Interviewer: The surface this minibinder covers spans helices, strands and a loop of a helix-turn-helix domain-containing protein from the Terrabacteria group.

The target is: MATFTQHTVPECPYVTTQSVLSGKWSILLLHHIEEGPIRFNEMHRRLTGISQATLTKQLRQLEEDGLIVRKVYAQVPPKVEYELSEIGQEFKMVLQQIEVFGDKYINFVKSKKSE

The starting binder is: GKSREELEELAWRALEEAAEEAKGIDPDEIDEDSELDFANLALTKVMDEVDEDDLELMAELASEKGEEYLRRLRREARR

Modelled complex:
Amino acid sequence: MATFTQHTVPECPYVTTQSVLSGKWSILLLHHIEEGPIRFNEMHRRLTGISQATLTKQLRQLEEDGLIVRKVYAQVPPKVEYELSEIGQEFKMVLQQIEVFGDKYINFVKSKKSE
Amino acid sequence: GKSREELEELAWRALEEAAEEAKGIDPDEIDEDSELDFANLALTKVMDEVDEDDLELMAELASEKGEEYLRRLRREARR
């Protein structure tokens, strides 16, 4: 019986974190939104190569997972901005450690190329 | 998946819903950034109703029909 379900339940912090970061652009989106609020078009300009459809889809996923809040200003002209939610603010510490590891990995790769 | 005509009809419904959420649209106040916000808002209203393979076309249609939507509003305002 393949009944070990703890890997599929929201209680496991690694499974849970993996699921909220499942999009190709999730980490980069969270990185740019942490300084928010930021407009859709500005994110599209910063993330070279992302299509409008992909950006909309991945922002929707982050919103549904509760990490960001979409602000629609009911005004004329309309304005749409994104910012971190309260729980999304907790991700800033993770982003800091991701940067630390990223730097170390970049140096590791460079050292292997010189061998 | 949906035909192009079906996606166009969906885009019009999405734009109407986006305009309602924004509490109206003044075409004389729209710039490029707000036009893209409008199209993005519209896409979010219907993206669950399209296959992933059609999302790029749907985004293009939301932008194209968004411009047409604004042109219609401008024509109506002149009357």

How do they meet?

Designer: The binder's second helix runs across the site, reaching target Arg39, Phe40, Thr56 and Arg60. Its first helix and the following loop meet the target stretch from Val72 to Pro78, and its third helix lies by target Ala53. All structures and outcomes here are computed, not measured.

Interviewer: Tell me plainly whether the first mutation, M47L, helps or harms binding.

Designer: Neither, really, as predicted. In the second helix, methionine rests against target Thr56, Lys57 and Arg60. Leucine loses Lys57, which binder Glu52 now leans against, perhaps compensating. The starting sequence remains the working design.

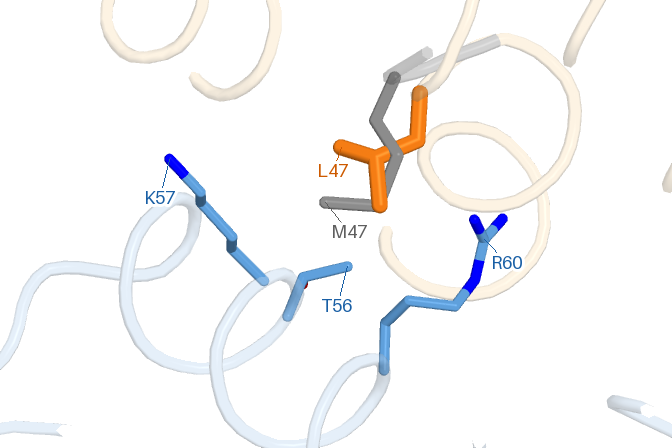
M47L, with the old side chain gray, the new one orange, and target Thr56, Lys57 and Arg60 blue. Throughout, dashed lines are the polar contacts of just the one model drawn; some don't hold up in repeat predictions, and the text doesn't count them.

Interviewer: Tell me if combining D37Y, L55R and A59I compromises binding.

Designer: Yes, predicted binding is compromised, so they are dropped. Binder Asp37 makes a salt bridge with target Arg39 and a hydrogen bond to the target's Val80 backbone, while the other positions lie near target Ala53. Losing that charge may matter, but the variant cannot be placed reliably.

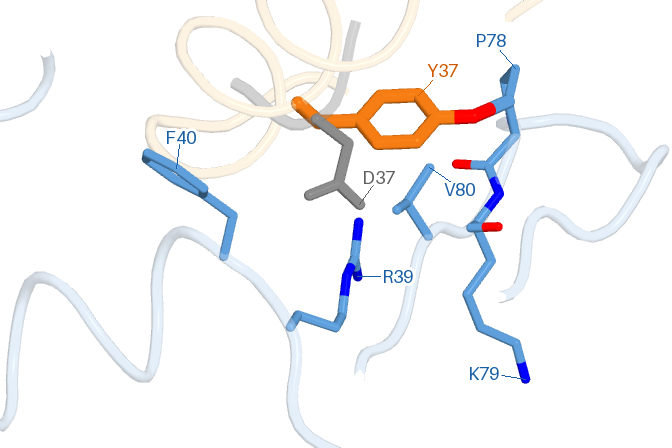
D37Y beside target Arg39, Lys79 and Val80.

Interviewer: Could A22F give the binder a tighter hold?

Designer: Yes, a tighter predicted hold. In the first helix, alanine touches target Pro78 and shares a backbone hydrogen bond with target Gln75. Phenylalanine gives up that bond but spreads over target Val72, Tyr73 and Pro78, plausibly burying more nonpolar surface. Some neighboring contacts go, while binder Ser34 gains a hydrogen bond to the target's Pro78 backbone. A22F joins the working design.

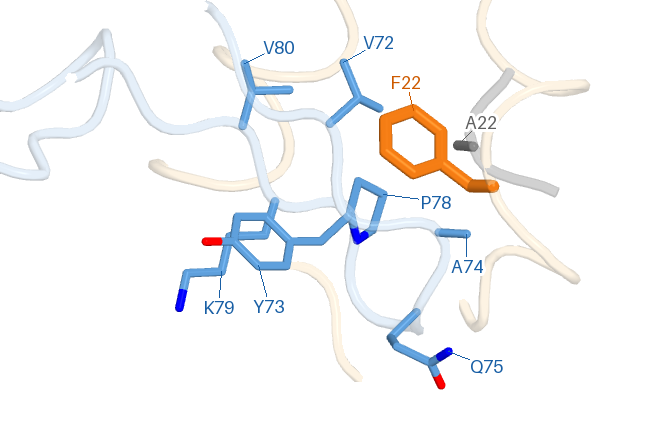
A22F among target Val72, Tyr73, Gln75 and Pro78.

Interviewer: Is binding worse or better with N40K?

Designer: Far worse in the prediction. Binder Asn40, midway along the second helix, sits against target Phe40 and hydrogen-bonds to target Thr56 and Tyr82. Lysine yields no dependable arrangement, perhaps because a long, charged side chain suits this partly aromatic pocket poorly. Asparagine stays.

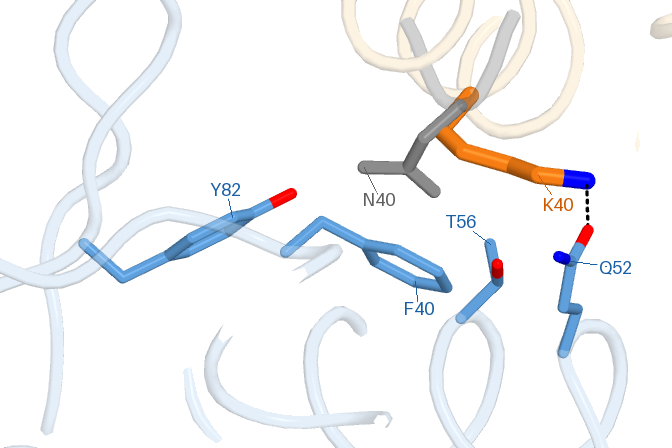
N40K with target Phe40, Thr56 and Tyr82.

Interviewer: Can you tell me whether binding gets worse or better with A39V?

Designer: Far better, the prediction says. Both side chains only graze target Gln52 from the second helix. Next door, binder Asn40 gains packing and a hydrogen bond with Gln52 but loses its bond to target Tyr82, and binder Thr44 loses one to target Arg70. Valine may subtly reseat the helix, though the contacts hardly explain so large a gain. It is carried forward.

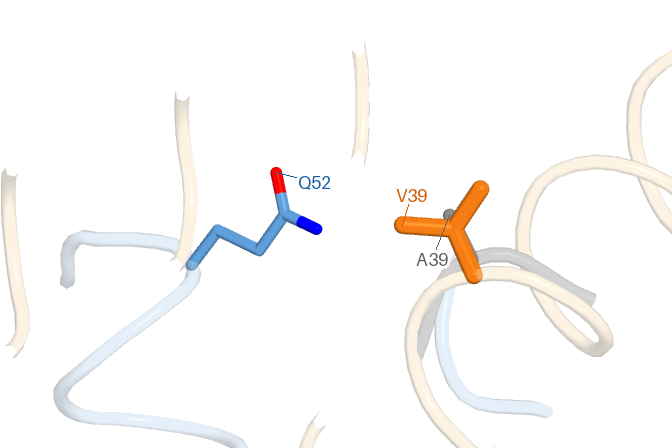
A39V near target Gln52.

Interviewer: Which direction does affinity move with A59G?

Designer: Nowhere much; predicted affinity stays put. Removing this third-helix methyl group loosens contact with target Ala53, but binder Leu55 settles there and binder Glu56 bonds to target Thr54, possibly offsetting the loss. The working design keeps alanine.

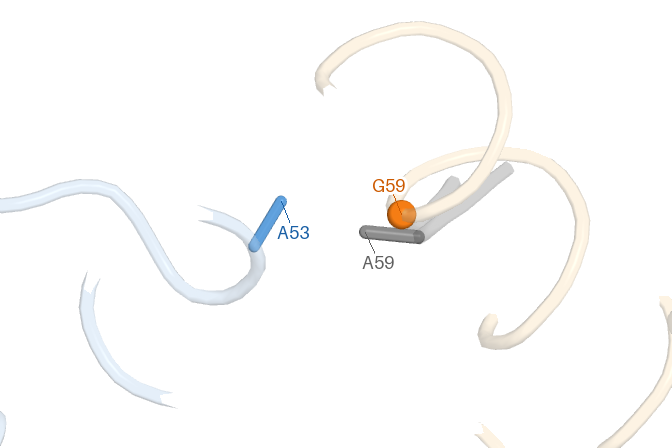
A59G opposite target Ala53.

Interviewer: Does the trial with E29D, D33A and S63L help or harm binding?

Designer: It harms predicted binding greatly and is set aside. The shorter loop residue Asp29 largely lets go of target Val76, and binder Ala33 loses aspartate's hydrogen bond to target Asn41. Binder position 63 still only skims target Gln52, while binder Thr44 switches its hydrogen bond from target Arg60 to Arg70. No single mutation can be blamed.

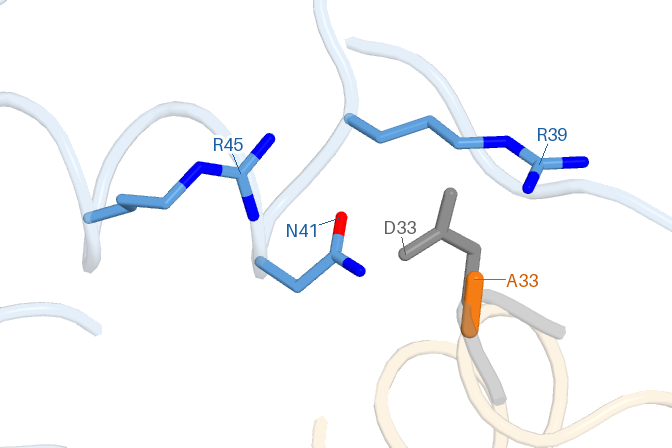
D33A with target Arg39, Asn41 and Arg45.

Interviewer: Do E29S, D31N and A59I together compromise binding?

Designer: Yes, severely, as modelled. In the binder's loop, Ser29 shifts from target Val76 to Pro77, and position 31 stays marginal. Binder Ile59 reaches target Gln52 as well as Ala53, but binder Ser34 loses its bond to the target backbone, and binder Asn40 and Leu43 lose packing. The second helix may be disturbed. None is kept.

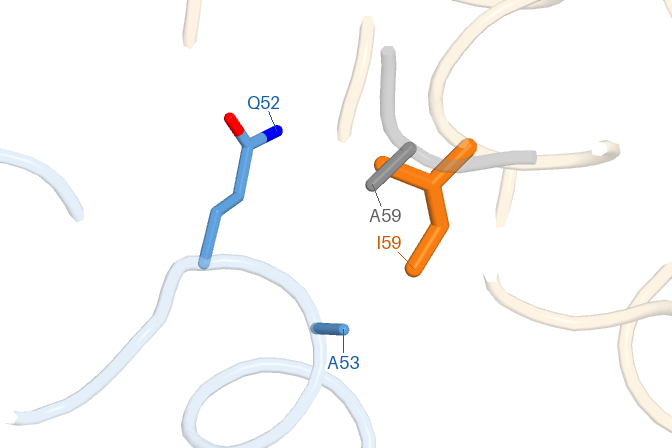
A59I beside target Gln52 and Ala53.

Interviewer: Could E29V, S34D and N40Y tighten the hold?

Designer: No, the computed hold is much looser, and they are discarded. Binder Val29 moves to target Pro77. Binder Asp34 forms a salt bridge with target Arg39 but lacks serine's bond to the target backbone. Binder Tyr40 lies against target Phe40, Val80 and Tyr82, bonding to Tyr82 instead of Gln52 and Thr56. The lost hydrogen bonds may outweigh the new contacts.

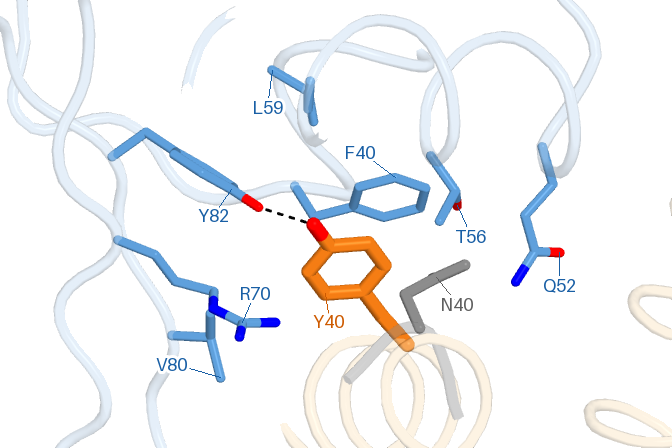
N40Y among target Phe40, Thr56, Val80 and Tyr82.

Interviewer: Is binding worse or better with N40H, T44V and M47L?

Designer: Neither; it is predicted to be about unchanged. Histidine exchanges target Gln52 for Tyr82 and still bonds to Thr56. Valine loses threonine's contact with target Thr56 but keeps the backbone bond to Arg60, and leucine trades target Lys57 for Arg60. These look like even exchanges, and the working design stands.

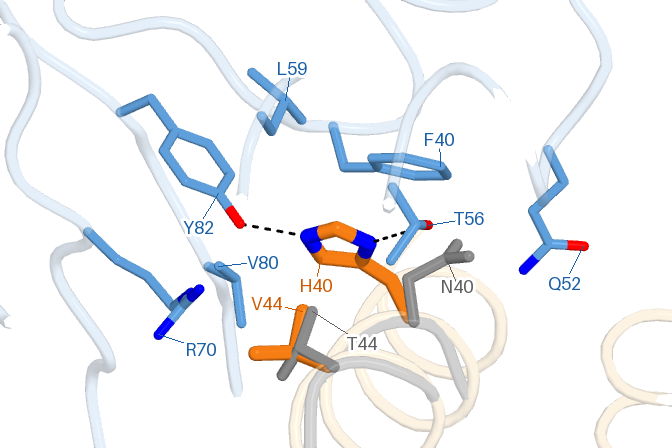
N40H and T44V with target Phe40, Thr56, Arg70 and Tyr82.

Interviewer: Does binding get worse or better with the E29R variant?

Designer: Most likely neither, going by the prediction. Arginine lies against target Val76 just as glutamate does, suggesting that a long side chain matters more here than its charge. Glutamate stays.

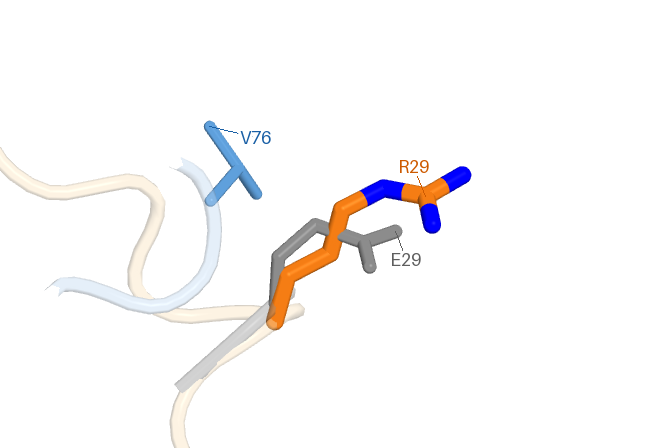
E29R next to target Val76.

Interviewer: Which way does affinity move with F22A, E29F and N40H?

Designer: Downward, in the model. Alanine surrenders the ring's contacts with target Val72, Pro78 and Val80, and binder Phe29 leaves target Val76. Histidine again bonds to target Thr56 and Tyr82, while hydrogen bonds to target Pro78 and Arg60 disappear elsewhere. The result fits the earlier benefit of binder Phe22 without isolating it. Nothing carries forward.

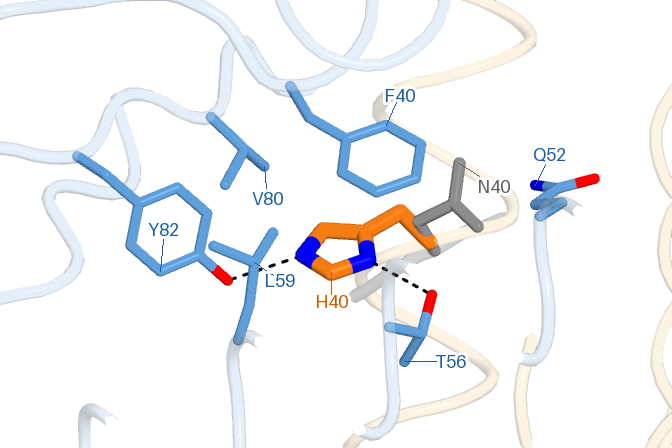
N40H among target Phe40, Thr56, Val80 and Tyr82.

Interviewer: Plainly, does S34Y help or harm?

Designer: It harms predicted binding badly. Early in the second helix, serine nestles against target Pro78 and hydrogen-bonds to its backbone and to target Arg39. With tyrosine the binder's placement becomes uncertain, probably because the ring cannot fit that close approach. Serine stays.

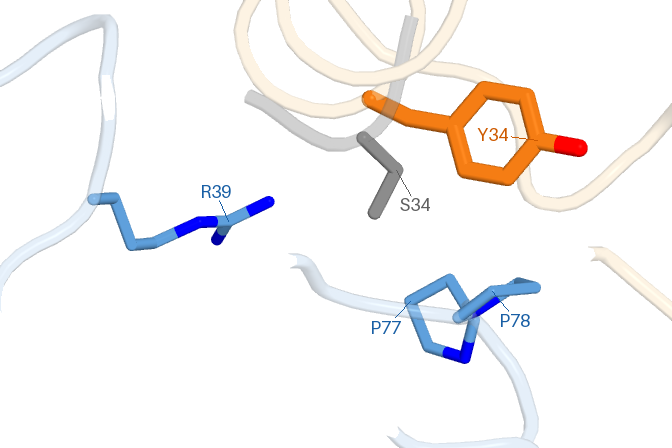
S34Y beside target Arg39, Pro77 and Pro78.

Interviewer: Tell me if F22L, S34P and S63K compromise binding.

Designer: Yes, binding is expected to suffer heavily, so they are dropped. There is no trustworthy complex to inspect. Leucine removes the ring covering target Val72 and Pro78, proline removes serine's hydrogen-bonding hydroxyl, and lysine adds charge near target Gln52. Any could contribute.

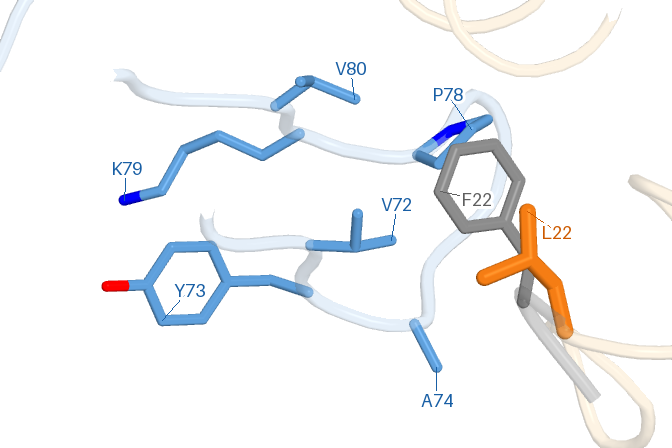
F22L with target Val72, Pro78 and Val80.

Interviewer: Could N40R, L55D and E56H give a tighter hold?

Designer: No, a far looser predicted hold, and none is retained. The new contacts cannot be read with confidence. Arginine, like lysine, may be too long and charged for the pocket by target Phe40. The third-helix mutations also put charge near target Ala53 and replace the glutamate that bonds to target Ser51.

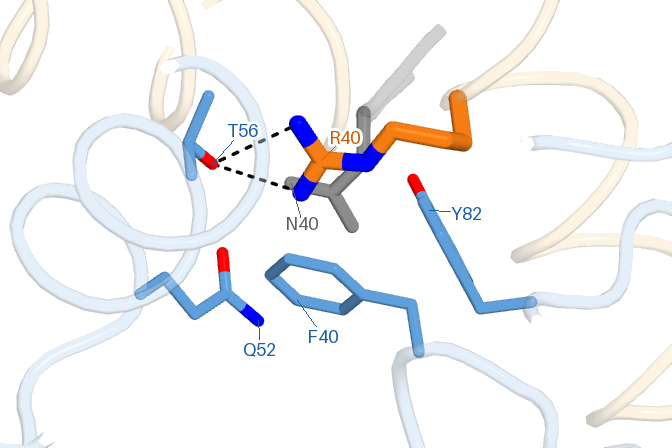
N40R near target Phe40, Gln52, Thr56 and Tyr82.

Interviewer: Is binding worse or better with E35F, L36H and N40H?

Designer: Better, as computed, and all join the working design. Binder position 35 has no consistent target contact before or after, and binder His36 touches target Asn41 as leucine does. Binder His40 leaves target Gln52 and fits against Phe40, Thr56 and Tyr82, hydrogen-bonding to the latter pair. Since N40H also appears in neutral and worse combinations, the credit belongs to the set.

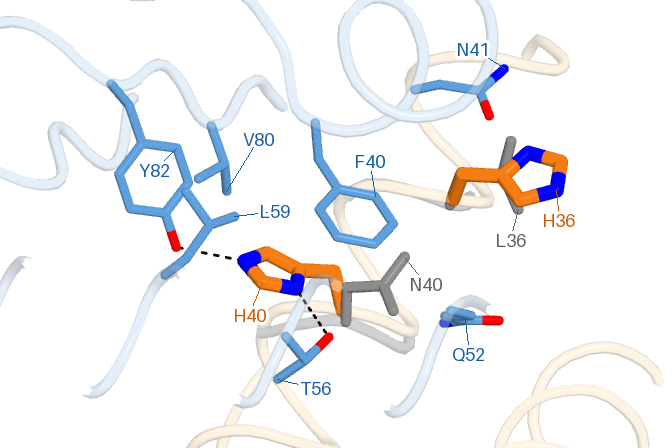
N40H and L36H with target Phe40, Asn41, Thr56 and Tyr82.

Interviewer: Which design comes out best overall?

Designer: The one carrying A22F, E35F, L36H, A39V and N40H. Its interface is confidently modelled, and its predicted binding is far better than at the start.

Its sequence is: GKSREELEELAWRALEEAAEEFKGIDPDEIDEDSFHDFVHLALTKVMDEVDEDDLELMAELASEKGEEYLRRLRREARR

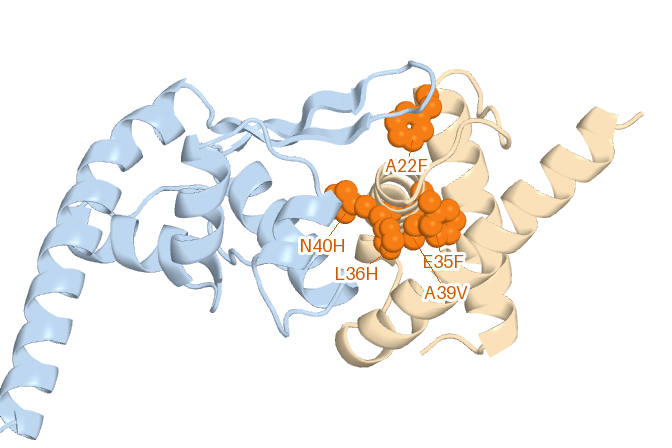
The whole final complex, with the target pale blue, the binder pale orange and the side chains that differ from the start as orange spheres.

Interviewer: What does this target want from a binder?

Designer: The predictions favor phenylalanine at binder position 22, covering target Val72, Pro78 and Val80. Along the binder's second helix, they favor a small hydrogen-bonding serine at 34, valine at 39, and asparagine or histidine at 40 to bond with target Thr56. Aspartates at binder positions 33 and 37, facing target Asn41, Arg45 and Arg39, look worth keeping, though that evidence comes from combined mutations.

Binder positions 29, 47 and 59 tolerate arginine, leucine and glycine respectively, without clear gain. The predictions disfavor bulky tyrosine at binder position 34 and lysine at 40 and, less certainly, arginine or tyrosine at 40.